Reading a nanobody's interface with elongation factor Tu

The starting design is a 124-residue nanobody that lies against a set of strands and their neighboring loops, using mostly its CDR2 and CDR3. Its target is elongation factor Tu from Luteimonas, possibly just one domain of the protein. Nothing here was measured in a laboratory: both the structures and the effects on binding are computed.

Target: MRADIRACVHLRAQSEGGRRSAVFNHYRPNVRFLGTDGEAVATALCALRFDAEGPVEPGSTVAAHLKCEAPVALEDGSAFVLVEGGRDVGGGVVVLPPA

Starting nanobody: QVQLQESGGGLEQAGDSLRLSCAASGLTSSILIAGWFRQAPGKEREFVAYIITSTGRAYYTNSVKGRFTISRDNAKNTVYLQMNSLKPEDTAVYYCARSRSFRGPRISSLYDYWGQGTQVTVSS

Co-folded model of the target and the binder:
Amino acid sequence: MRADIRACVHLRAQSEGGRRSAVFNHYRPNVRFLGTDGEAVATALCALRFDAEGPVEPGSTVAAHLKCEAPVALEDGSAFVLVEGGRDVGGGVVVLPPA
Amino acid sequence: QVQLQESGGGLEQAGDSLRLSCAASGLTSSILIAGWFRQAPGKEREFVAYIITSTGRAYYTNSVKGRFTISRDNAKNTVYLQMNSLKPEDTAVYYCARSRSFRGPRISSLYDYWGQGTQVTVSS
């Protein structure tokens, strides 16, 4: 079962430890979803599709869709971290339609 | 050096409205979240509301939903908390805060910058 999750995503600036290069649609980081206490509650490999006209640079904030390989129980406003090789390269907040 | 300054606190009667402001100076780039927290005497600081600065999407603790509205004016580096239908249990020192990450928007210890606080007192 796959989840298509809308989110607001921020890539960390290179100066803050983020990527050196931009990412494109189908970027597939590990996504570490966080609980309200800030602890990881699930990690999944997710493909990101950005709502942007071209590559997304480090330091940018952009709307995106995440398609994850495993189902994740989420609520509106759930936070997550983008991880590459164990390194935090960004994060985001889930955006669900109003109830 | 980042400085946040709350204003607008005061003494109100139950049912009244009050608007808090939080002006920021010295901001670096990449402030992603602005939030409001409150602390009543003898209690732990608790989450009230946060807003994603780029989109304006806002989130609230359950006890204030429908009564409080967080908003921002990015051009003025200012965040607001409109508090309607005030109740005595809203009495607290209100703190604004800003975060450079999305990691824990409801978790006070994960915010990077804090104001000094402004007292809100609601009598019955």

Residues are numbered sequentially along each chain, not by an antibody scheme. In the middle of the interface, the nanobody's Phe102 lies across target strands, with Leu32, Ile52 and Pro105 adding nonpolar contacts. Arg57, Arg100 and Arg103 pair with the target's Asp76, Glu16 and Asp88, respectively. Every swap is in the nanobody, and each candidate is built from and compared with the working design, the best one so far.

What does p.Thr55Asn do in CDR2, where the threonine only grazes the target's Cys8? Prediction: the candidate ranks higher and becomes the working design. Asn55 brushes both Cys8 and the target's Val95. Its slightly longer reach may help, though such light contacts explain little.

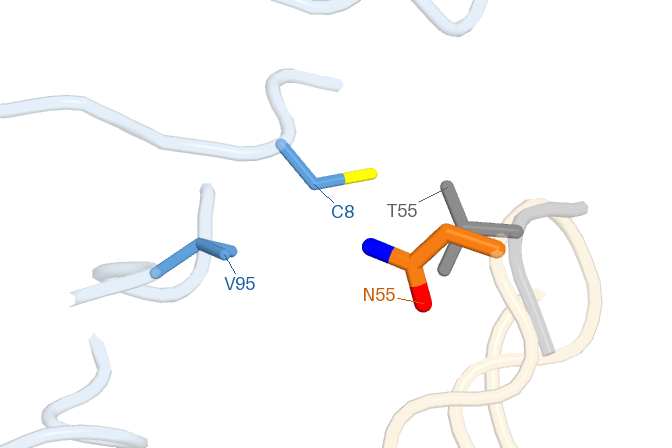
The p.Thr55Asn swap beside target Cys8 and Val95, with the old side chain in gray, the new one in orange and target residues in blue. Only one of the repeated predictions is pictured each time, with dashes for its possible hydrogen bonds; only those that persist from model to model count as bonds in the text.

How does p.Phe102Trp fare in CDR3, where phenylalanine rests on the target's Cys8, His10, Gly91, Gly92 and Val93? Prediction: it is strongly disfavored by the calculation. Tryptophan loses His10 while keeping the rest. Glycines leave a flat surface on which a ring can lie, and this patch seems to fit the smaller ring better.

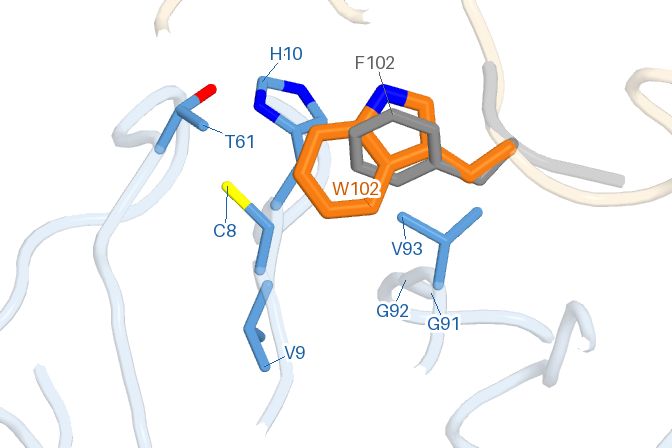
The p.Phe102Trp swap with target Cys8, His10, Gly91, Gly92 and Val93.

What follows from p.Tyr50Asp, replacing a CDR2 tyrosine that hydrogen-bonds to the backbone of target Gly77? Prediction: the ranking hardly moves, and the working design stays. Asp50 makes no lasting contact, but the nanobody's Arg106 leaves target Thr36 and takes over the bond to Gly77, which may compensate. Meanwhile, Tyr59 loses its hydrogen bond to target Asp76, and Arg103 its contact with target Val81.

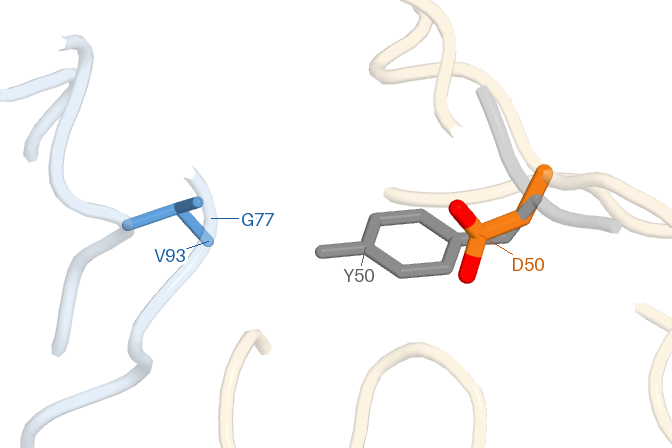
The p.Tyr50Asp swap near target Gly77 and Val93.

The CDR2 residue Arg57 forms a salt bridge with target Asp76, leans on Val95 and hydrogen-bonds to the backbone of Leu96, so what happens with p.Arg57Tyr? Prediction: the candidate ranks lower. Tyrosine still touches Val95 and hydrogen-bonds to Asp76, but the charge pairing and the Leu96 bond are gone, probably at a cost. Elsewhere, new contacts with target Cys8 and Val9 come alongside the loss of Tyr59's bond to Asp76 and Arg100's bridge to Glu16.

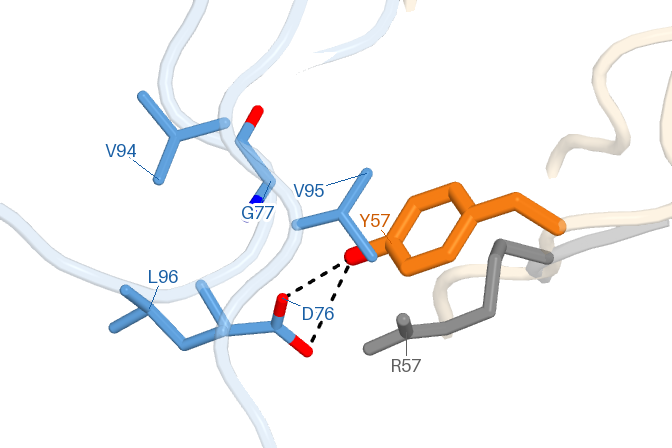
The p.Arg57Tyr swap with target Asp76, Val95 and Leu96.

What about p.Leu32Pro/p.Ile52Arg, which replaces a CDR1 leucine against target His10 and a CDR2 isoleucine against target Val93? Prediction: the effect is strongly negative, and the calculation cannot place the nanobody reliably. Proline may distort CDR1, and arginine puts a charge at a nonpolar contact, but their effects cannot be separated.

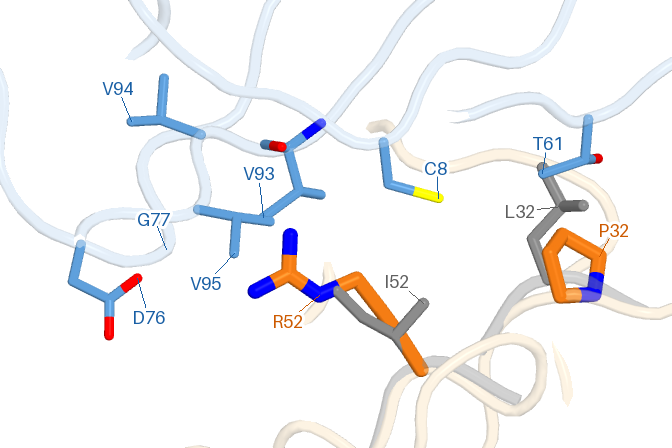
The p.Leu32Pro/p.Ile52Arg candidate laid onto the earlier design's pose, near target Cys8, Asp76 and Val93.

Where does p.Arg100Tyr lead, given that this CDR3 arginine forms a salt bridge with target Glu16? Prediction: it is expected to destabilize the complex. Tyr100 finds no consistent partner, suggesting that the long, positive side chain contributes by reaching this acidic loop residue.

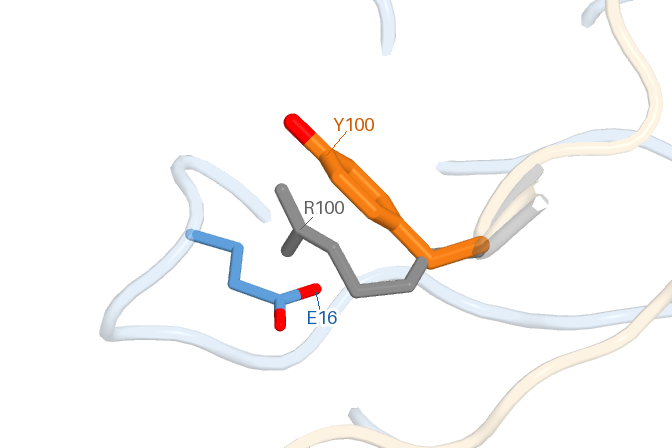
The p.Arg100Tyr swap near target Glu16.

How does p.Ile107Val/p.Ser108Ala compare, when Ile107 in CDR3 sits against target Asp37 and Ser108 has no regular contact? Prediction: this is a better predicted binder, and both swaps enter the working design. Val107 keeps the Asp37 contact, and Ala108 stays off the target. The nanobody's Arg103 loses contact with target Val81 but also moves away from target Arg32. Easing that like-charge repulsion could help, although neither swap can be credited alone.

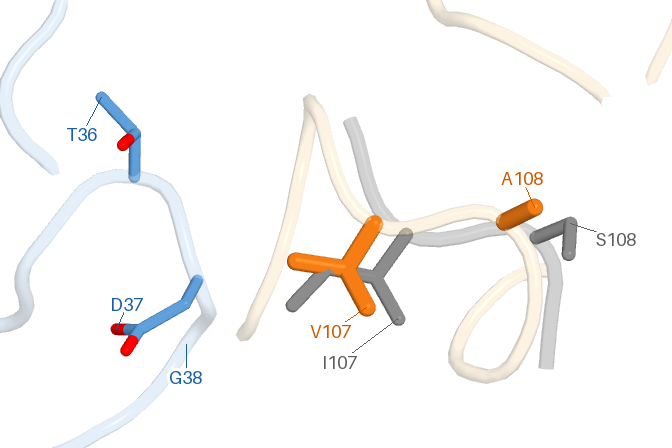
The p.Ile107Val/p.Ser108Ala swaps near target Thr36, Asp37 and Gly38.

What is the effect of p.Arg103Tyr, at the CDR3 arginine that pairs with target Asp88? Prediction: the calculation disfavors it. Tyrosine lies against the target's Val81 and Asp88 and hydrogen-bonds to the latter. For this long aromatic side chain, those contacts apparently do not repay the lost salt bridge.

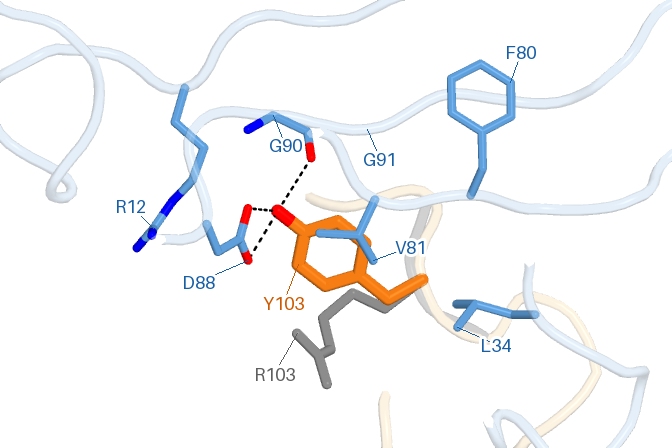
The p.Arg103Tyr swap with target Leu34, Val81 and Asp88.

What comes of p.Tyr59Thr/p.Val107Tyr? Tyr59 in CDR2 covers target Asp76 and Gly77 and hydrogen-bonds to Asp76, while Val107 touches target Asp37. Prediction: the candidate ranks far lower, with no trustworthy binding geometry. Threonine may be too short to replace the ring, or tyrosine too bulky at 107, or both.

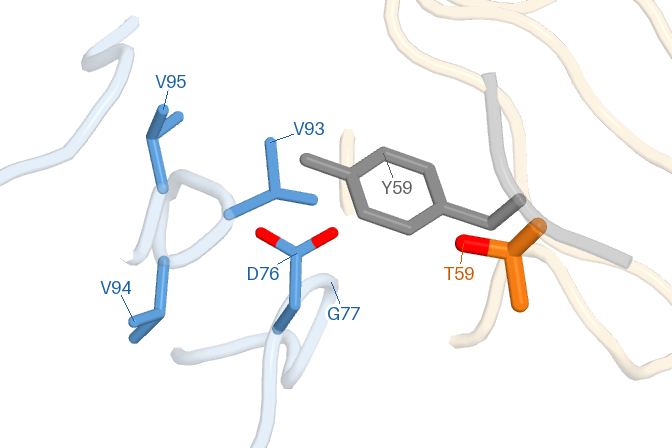
The p.Tyr59Thr swap near target Asp76, Gly77 and Val93.

And p.Arg57Asp/p.Tyr59Asn, which changes both the arginine bridging to target Asp76 and the tyrosine bonded to it? Prediction: the complex is expected to be much less stable. Asn59 hydrogen-bonds to Asp76, including its backbone, but Asp57 merely skims target Arg6 and Val95. CDR3 gains contacts with target Val9, Val81 and Val93 and loses Thr36. Placing an acid near Asp76 is a plausible cause, though the lost ring may matter too.

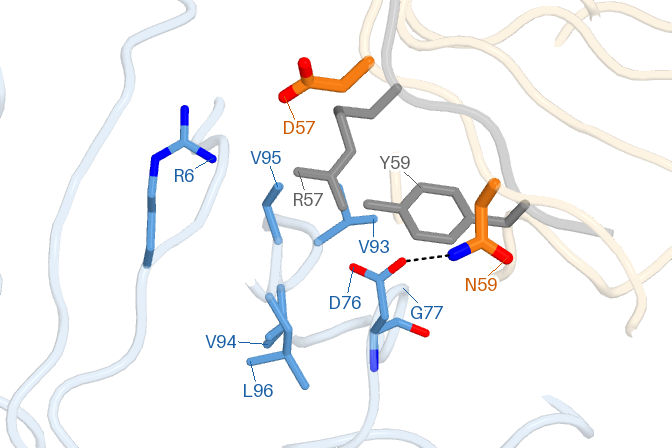
The p.Arg57Asp/p.Tyr59Asn swaps with target Arg6, Asp76, Gly77 and Val95.

What does p.Val107Lys do where valine rests against target Asp37? Prediction: the effect is negative. Lysine keeps the contact and hydrogen-bonds to the backbone of Asp37, yet forms no salt bridge. The contacts do not explain the drop, but a nearby acid is evidently no guarantee that a positive charge will help.

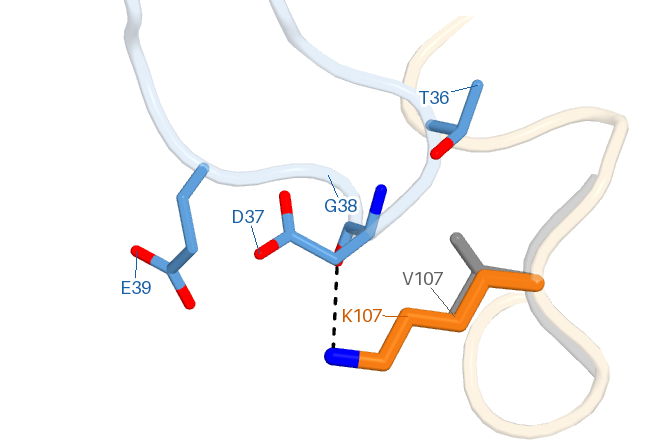
The p.Val107Lys swap beside target Thr36, Asp37, Gly38 and Glu39.

How does the calculation treat p.Arg57Gly, which removes the side chain reaching target Asp76, Val95 and Leu96? Prediction: the result is a poorer predicted binder. Glycine holds none of these contacts, which supports the idea that arginine's charge and reach are useful here.

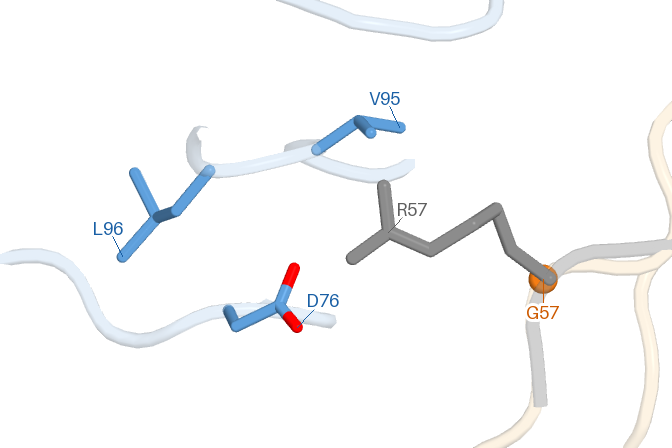
The p.Arg57Gly swap near target Asp76, Val95 and Leu96.

What happens with p.Arg103His, another replacement for the salt bridge to target Asp88? Prediction: the effect is roughly neutral, so Arg103 stays. Histidine touches target Val81 and Asp88 and hydrogen-bonds to Asp88, suggesting that a salt bridge is not essential. Tyrosine made the same contacts and ranked lower, so histidine's compact shape may be the difference.

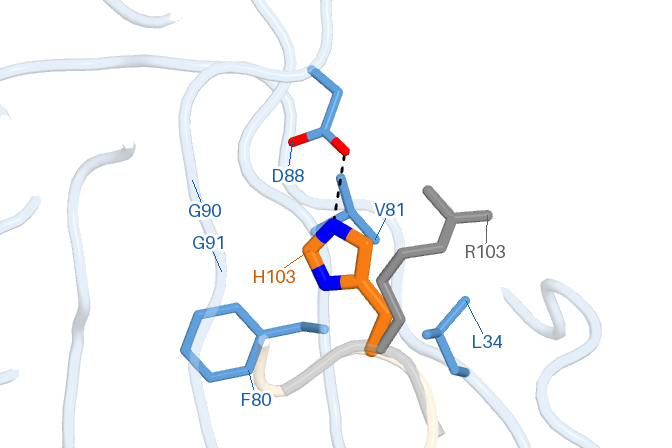
The p.Arg103His swap with target Leu34, Val81 and Asp88.

Where does p.Arg57Phe land, putting a plain ring in place of the arginine that meets target Asp76, Val95 and Leu96? Prediction: it ranks much lower. Phenylalanine keeps only Val95, while the nanobody's Tyr59 gains contact with target Val93 and a bond to the Val94 backbone. Unlike tyrosine, this ring offers Asp76 no hydrogen bond. Lost contacts cannot explain why it drops further than glycine, but nonpolar bulk beside an acid may carry its own penalty.

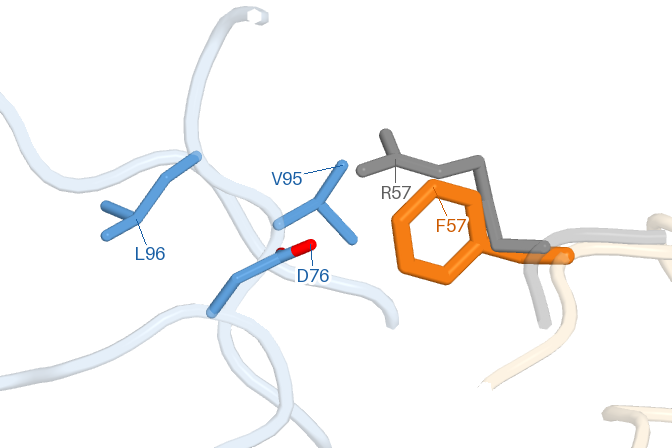
The p.Arg57Phe swap with target Asp76, Val95 and Leu96.

What of p.Arg103Val, a short nonpolar substitute for the arginine paired with target Asp88? Prediction: it is heavily disfavored. Valine touches target Leu34 and leaves Asp88 behind. Histidine and tyrosine both kept a polar link to that acid and fell less or not at all, so the link probably matters.

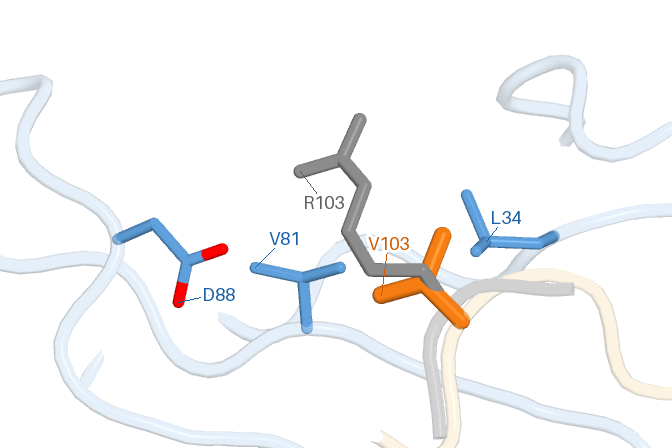
The p.Arg103Val swap with target Leu34, Val81 and Asp88.

What does p.Ile33Leu change, at a CDR1 position with no persistent target contact? Prediction: it is expected to stabilize the complex, and it joins the working design. Leu33 does not engage the target either, so the contacts offer no explanation. Moving the side chain's branch point may subtly adjust how the nanobody's own loops sit.

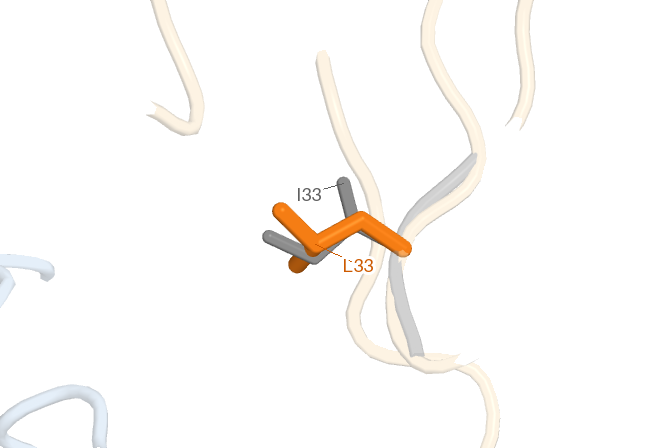
The p.Ile33Leu swap, with no target residue close enough to be drawn.

How does p.Leu32Ser/p.Val107Asn fare, replacing the nonpolar side chains that touch target His10 and Asp37? Prediction: the candidate ranks far lower, and its position on the target is uncertain. Small polar groups may be poor substitutes at these contacts, but either swap could be responsible.

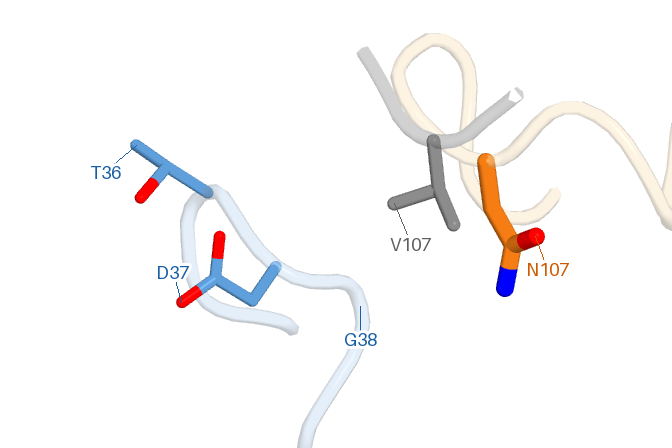
The p.Val107Asn swap near target Thr36, Asp37 and Gly38.

What follows from p.Ser54Gly, where the CDR2 serine lightly brushes target Cys8 and Thr61? Prediction: the calculation disfavors it. Glycine gives up those faint contacts and may also make the loop more flexible.

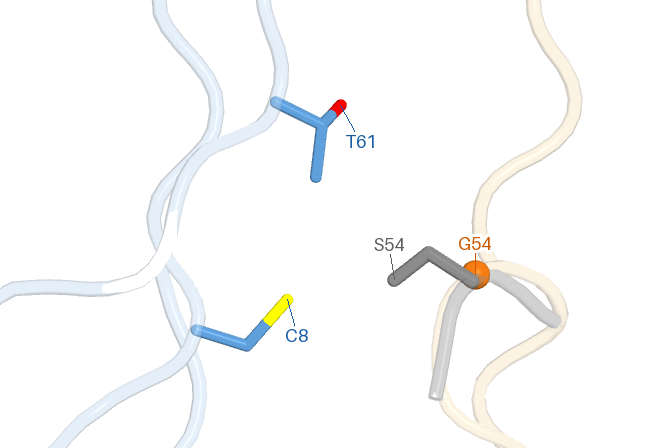
The p.Ser54Gly swap near target Cys8 and Thr61.

The best design overall carries p.Ile33Leu/p.Thr55Asn/p.Ile107Val/p.Ser108Ala. It is a far better predicted binder than the start, with an interface modelled at moderate confidence.

Final nanobody: QVQLQESGGGLEQAGDSLRLSCAASGLTSSILLAGWFRQAPGKEREFVAYIITSNGRAYYTNSVKGRFTISRDNAKNTVYLQMNSLKPEDTAVYYCARSRSFRGPRVASLYDYWGQGTQVTVSS

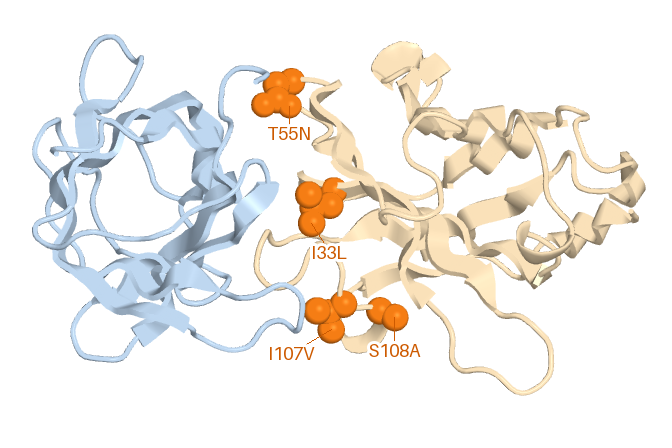
The whole final complex, with the target in pale blue, the nanobody in pale orange and the side chains that differ from the start as orange spheres.

For this target, the predictions favor a central phenylalanine at nanobody position 102, lying over target Cys8, His10 and Gly91 to Val93, with polar partners for the surrounding acids. That means arginine at 57 for Asp76, arginine at 100 for Glu16, and arginine or histidine at 103 for Asp88. Leu32, Ile52 and Tyr59 look worth keeping, although they were only changed in paired swaps, while Tyr50 appears replaceable. Position 107 seems suited to a compact nonpolar side chain.

The calculations argue against tryptophan at 102, aromatic rings at 57, tyrosine at 100 or 103, valine at 103, lysine at 107 and glycine at 54 or 57. They favor leaving the main contacts intact and making conservative swaps at the rim and just behind the interface.